# Mutating a minibinder against a Microbulbifer DUF4128 protein

Our target was a DUF4128 domain-containing protein from Microbulbifer.

Target sequence: MYSKIYSALVQHYISGGFGLPTGYENDGFEPDVGAPYAAVYNLPADSYPDTVGEIGRDERVGIFQISIFYPTGGGRGDALAMTDQILMHFKAGSFPEYSGQIVTIHSSTISPGRVVDGWYQLDISAAWTATTLR

Starting binder: SLAEEKEAFIEMQEEMLEQRLKQMAKQALGPPMSPDEIEEKVQEQMKQLRPIVKEMFRERAKAAAAAG

The predicted pose of the binder on its target:
Amino acid sequence: MYSKIYSALVQHYISGGFGLPTGYENDGFEPDVGAPYAAVYNLPADSYPDTVGEIGRDERVGIFQISIFYPTGGGRGDALAMTDQILMHFKAGSFPEYSGQIVTIHSSTISPGRVVDGWYQLDISAAWTATTLR
Amino acid sequence: SLAEEKEAFIEMQEEMLEQRLKQMAKQALGPPMSPDEIEEKVQEQMKQLRPIVKEMFRERAKAAAAAG
Repeated sequence: MYSKIYSALVQHYISGGFGLPTGYENDGFEPDVGAPYAAVYNLPADSYPDTVGEIGRDERVGIFQISIFYPTGGGRGDALAMTDQILMHFKAGSFPEYSGQIVTIHSSTISPGRVVDGWYQLDISAAWTATTLR
Repeated sequence: SLAEEKEAFIEMQEEMLEQRLKQMAKQALGPPMSPDEIEEKVQEQMKQLRPIVKEMFRERAKAAAAAG
């Protein structure tokens, strides 16, 4: 039930109140020139039913990625402060939940920042697991 | 052997996850990444995920055997 997993993760992101205009997968989002923004993605791994799992239950694992983009030239302090907020909100032992589906956050990390096309970009990767019923 | 089959299954799951992370990086919003940038990012994410995947599938196999 990846739709509930995605909803749990996105609702948890929204509940953080980070204040960034955010693009979601396959959304028509267009960021304003010169303004910070975010993009979020969920990347579940496939699982094989039955051979290593309990009957009627599957374990899912994946990455929920939050990318933040800050215009270059303003220093890195605001971007790094935002990553601190996001990392705390997605810390290990967080339990996003939607419609009875619980998602467990195991860890969250940041990528090294990079400058590309006038943007300073940092990626936060939250590793998650979830148990689903078949 | 059964142990070899379990390790091959875990490796397959890791490979499938790695390919999905590469596809996400190609489709991500924002400036395009070069192939080298994609590889570096995916390998950092895989460092985070590999222990989880290995432990999850190995522990489930142990639990199933103990329950049987």

Nothing was measured in a lab: every structure and every effect was a computer prediction.

## A28M/R60E

The predicted affinity conferred by A28M/R60E roughly equalled that of the starting design, which remained our current lead. In the binder's loop, methionine kept alanine's contact with target Y41 and also reached L43 and Q65. On helix 2, glutamate only grazed target E59, where arginine had rested. A gain and a loss may have cancelled.

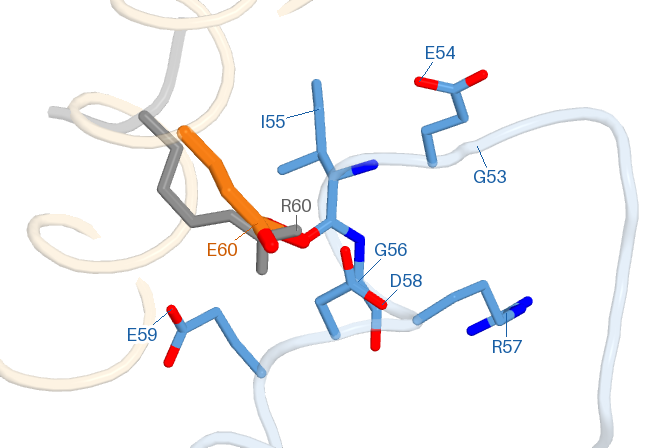
R60E near target I55 and E59, with the old side chain gray, the new one orange and target residues blue. Here and below, any dashes link polar atoms that lie close in one sampled model; only those that persist from model to model count as bonds in the text.

## A67L

Per the model, A67L probably did not alter affinity, so we kept the current lead. Neither side chain, out at the end of helix 2, made steady contact with the target.

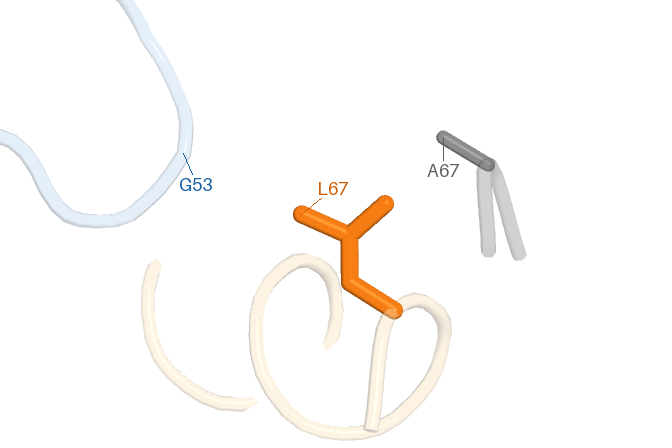
A67L near target G53, with the old binder laid onto the new pose.

## L49H

Through L49H, predicted affinity fell, and the mutant was dropped. The helix 2 leucine had packed against target I63. With histidine, the model could not place the binder confidently, so we can only infer that a polar ring suited this greasy spot poorly.

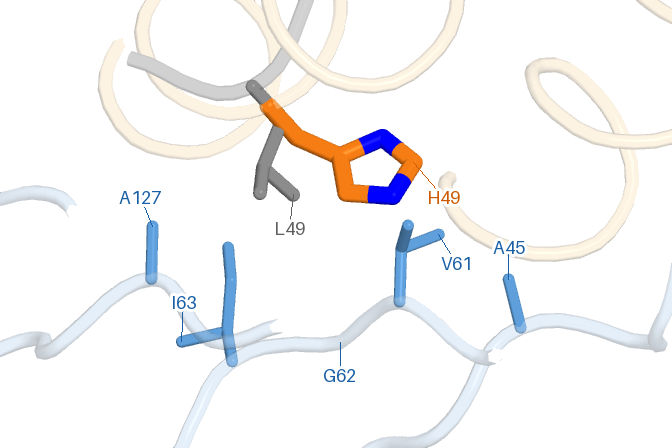
L49H among target V61, I63 and A127.

## F9L/L17F/E37A/K41F

For the F9L/L17F/E37A/K41F mutant, predicted affinity declined, and the current lead stayed. On helix 1, F9 had touched target Y48, and L17 target A45. On helix 2, E37 and K41 had formed salt bridges with target R114 and D123. Removing both charges was a plausible cost, but no reliable pose emerged to check.

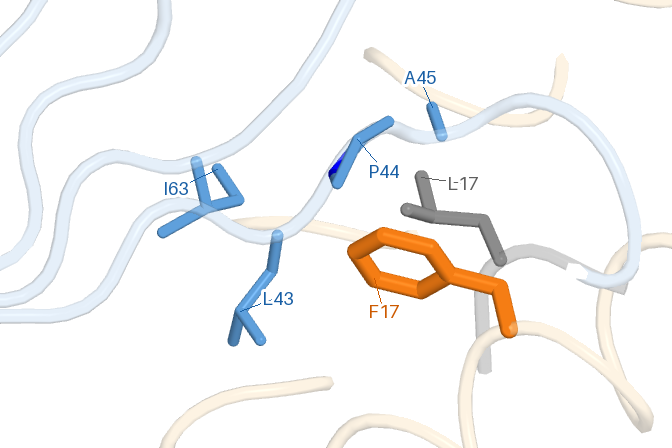
L17F beside target L43, P44 and A45.

## F9W/E37K/L49H/R60W

The modelled affinity of F9W/E37K/L49H/R60W trailed far behind the current lead's, so we discarded it. Its placement was uncertain. Besides repeating L49H, it put bulky tryptophans where the binder had met target Y48 and E59, and a positive charge where it had paired with target R114, perhaps turning attraction into repulsion.

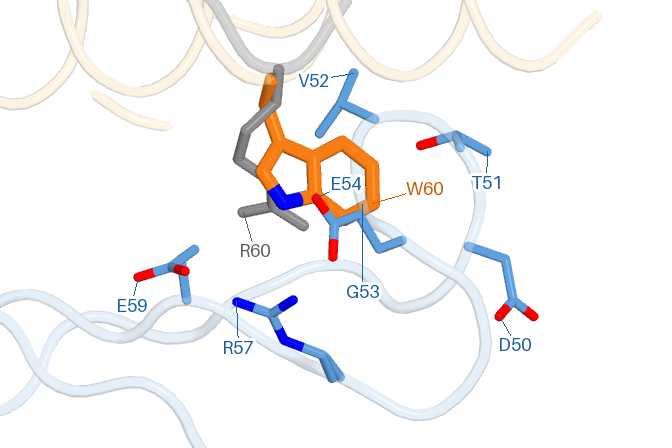
R60W near target D50 and E59, with the mutant laid onto the earlier design's pose.

## Q13R/P31T/M33I/F57I

Per the model, Q13R/P31T/M33I/F57I probably lowered affinity, and we set it aside. Binder Q13 had touched target Y48, while F57 had no steady partner. In the loop, P31 had lain against target F69, V116 and D117, and M33 against R114. Losing proline may have loosened the loop, though no trustworthy pose was available.

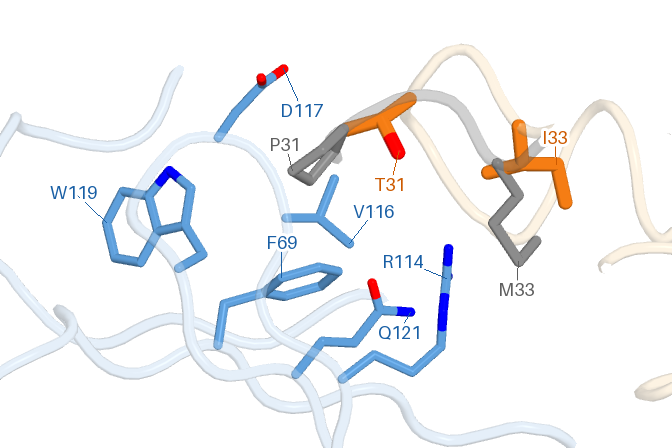
P31T and M33I near target F69, R114, V116 and D117.

## L29I/P32A

With L29I/P32A in the loop, predicted affinity held steady, as did the current lead. Isoleucine still touched target A39 but lost leucine's packing on Y37 and its backbone hydrogen bond to target Y41, apparently at little cost. Position 32 only brushed the target before and after.

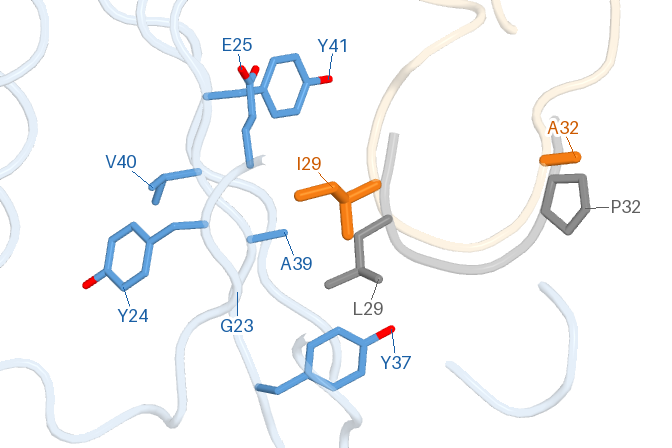
L29I and P32A, with target Y37, A39 and Y41.

## L29K

For the L29K mutant, predicted affinity improved, and it became the current lead. Lysine gave up packing on target Y37, kept the contacts with A39 and Y41, and added G23, F29 and a salt bridge to D27. Its long carbon chain and charged tip probably suited this partly greasy, partly acidic patch. Elsewhere, binder E44 gained a hydrogen bond to target S111, while R20 and R60 lost contacts.

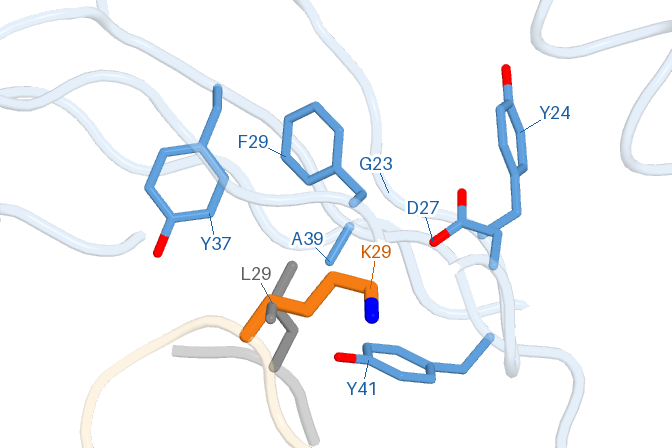
L29K among target G23, D27, F29 and A39.

## Q13V/Q45H

The predicted affinity conferred by Q13V/Q45H far exceeded the current lead's, and we carried both forward. On helix 1, valine kept glutamine's packing on target A45 but let go of D46. On helix 2, histidine stayed against target I63 without glutamine's hydrogen bonds to Q65 and S125.

Those losses hardly explained the gain. Helix 1 may have seated better, since binder F9 reached target V61, M16 reached target A45, and R20 regained its hydrogen bond to the backbone of target P44. Neither mutation was tested alone.

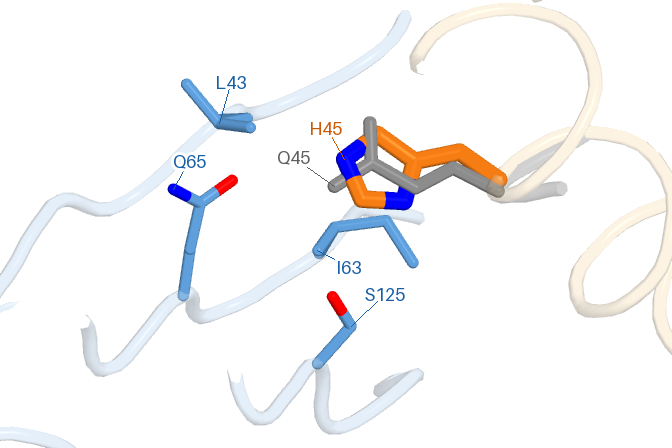
Q45H beside target I63, Q65 and S125.

## F9I

Per the model, F9I probably left affinity unchanged, and we retained phenylalanine. Its ring had covered target D46, Y48 and V61, whereas isoleucine made no steady contact. Binder H45 gained a hydrogen bond to target Q65, perhaps compensating, or else that broad packing mattered less than it appeared.

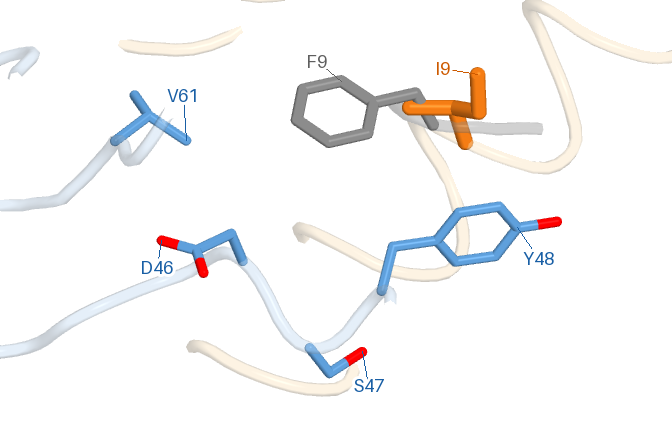
F9I near target D46, S47, Y48 and V61.

## R20L/Q27M/K41E/R60P

Through R20L/Q27M/K41E/R60P, predicted affinity fell sharply, and we kept the current lead. No dependable pose remained. Leucine could not replace binder R20's hydrogen bond to target P44, and K41E put an acid at the position facing target D123. Binder Q27 and R60 had hardly touched the target, although proline could have disrupted helix 2.

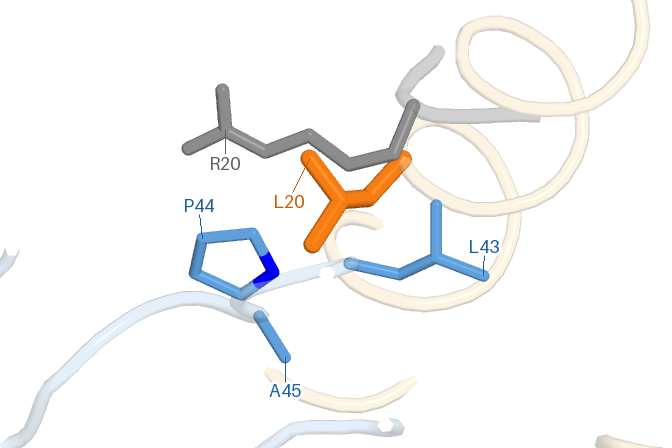
R20L near target L43, P44 and A45, with the mutant laid onto the earlier design's pose.

## L21F/I52N

For the L21F/I52N mutant, predicted affinity declined steeply, and neither mutation was kept. L21 on helix 1 had packed against target L43, and I52 on helix 2 against target H106. Crowding at one and polarity at the other were possible causes, but the modelled complex was too uncertain to tell.

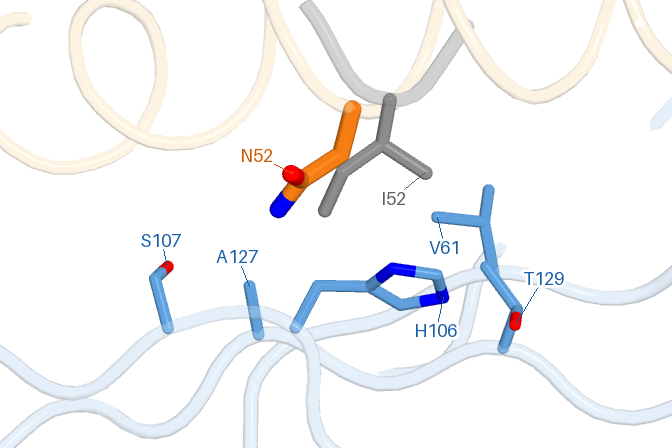
I52N near target V61, H106 and A127.

## M12R/M16R/E55G/A64L

The modelled affinity of M12R/M16R/E55G/A64L exceeded the current lead's, and this mutant took over. On helix 1, R12 replaced methionine's packing on target D46 with a salt bridge, and R16 touched D46 as well as A45. Positive charge beside that aspartate was a likely explanation, though not an isolated one. Positions 55 and 64 stayed off the target. Binder F57 now reached target Y48, while hydrogen bonds to target S111 disappeared.

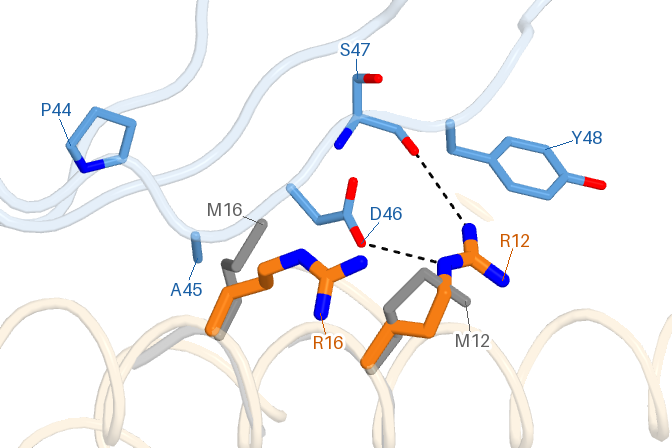
M12R and M16R beside target A45 and D46.

## R16K/M24Q/Q27N/K29L

Per the model, R16K/M24Q/Q27N/K29L probably made little difference to affinity, so the current lead stood. Binder K16 touched target A45 but not D46, Q24 kept methionine's contact with target Y41, and N27 lay clear of the target. Leucine 29 lost the salt bridge to target D27 but kept packing on G23 and A39. So lysine's earlier advantage seemed to depend on context.

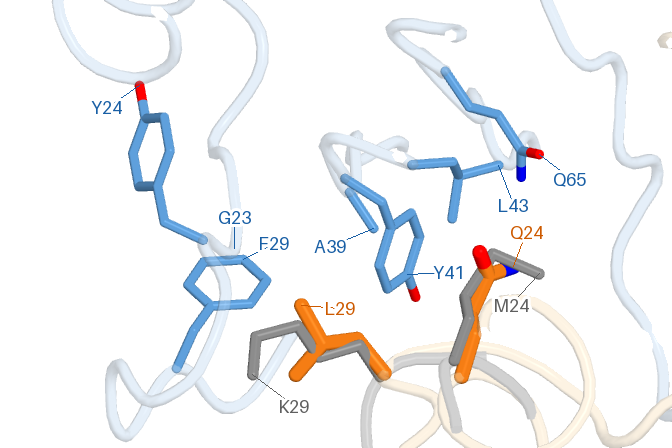
K29L and M24Q near target G23, A39 and Y41.

## F9L/R20K/G30P/A63Q

With F9L/R20K/G30P/A63Q, predicted affinity fell a long way, and we discarded the mutant. Binder L9 kept target D46 and Y48 but lost S47 and V61. Binder K20 traded arginine's hold on target P44 for a salt bridge to E25. In the loop, P30 pressed against target Y41 and F69, while its neighbour K29 lost target D27. Binder Q63 remained peripheral. Since F9I had been tolerated, positions 20 and 30 seemed likelier causes.

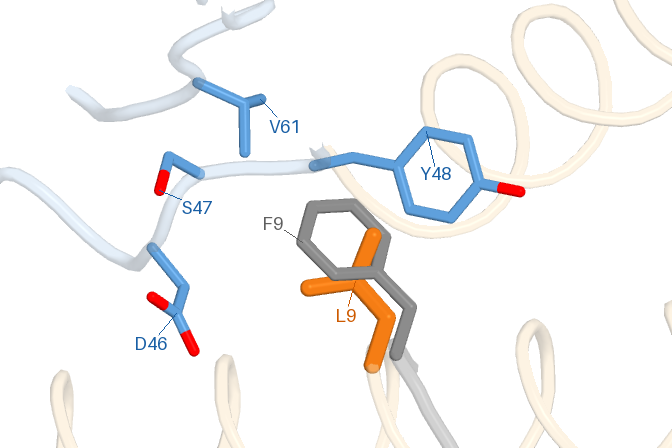
F9L near target D46, S47, Y48 and V61.

## M24F/K29Y/E44D/I52T

For the M24F/K29Y/E44D/I52T mutant, predicted affinity declined greatly, leaving the current lead in place. Binder F24 left target Y41 for E25 and L43. Binder Y29 lost the salt bridge to target D27 but kept hydrogen bonds to the target's backbone. On helix 2, the shorter D44 no longer reached target S111, and the more polar T52 still touched H106. Leucine 29 had lacked that salt bridge too, so its loss alone seemed an insufficient explanation.

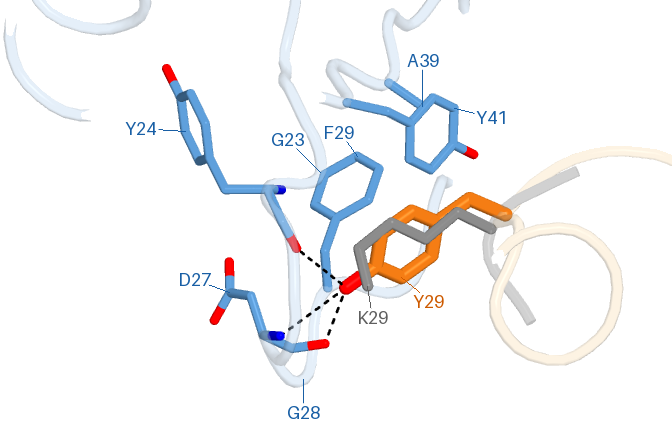
K29Y among target G23, Y24, D27, F29 and A39.

## The resulting design

The best design carried M12R/Q13V/M16R/L29K/Q45H/E55G/A64L. Its interface was modelled with confidence, and its predicted affinity was far above the start's.

Final binder: SLAEEKEAFIERVEERLEQRLKQMAKQAKGPPMSPDEIEEKVQEHMKQLRPIVKGMFRERAKALAAAG

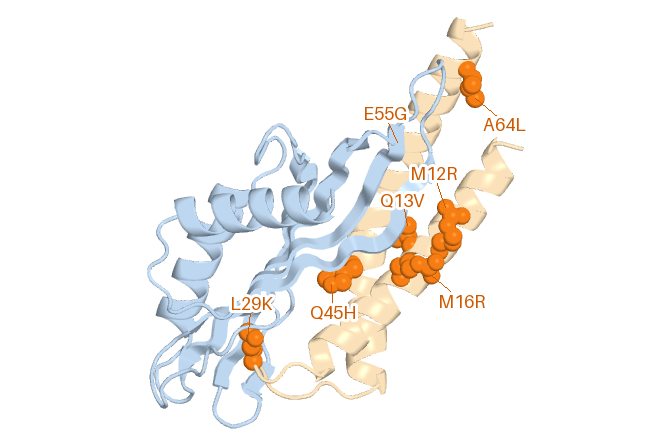
The final complex, with the target pale blue, the binder pale orange and the mutated side chains as orange spheres.

## What this target wanted

So what did the predictions favor? On binder helix 1, they favored arginines at 12 and 16 beside target D46, valine at 13 against target A45, and R20 holding the backbone of target P44. In the loop, lysine at 29 suited target D27, though leucine served in one later combination.

On helix 2, the favored design had histidine at 45 and leucine at 49 against target I63, and isoleucine at 52 on H106. Binder E37 and K41 paired with target R114 and D123, and the never-mutated Q48 hydrogen-bonded to target S107 and T109. Positions 9, 32 and 67 tolerated some change.

The clearest thing to avoid was histidine at 49. The predictions also disfavored removing or reversing the charges at 37 and 41, replacing R20 or P31, putting phenylalanine at 21 or 24, and making 52 polar, though each of those was tested only alongside other mutations.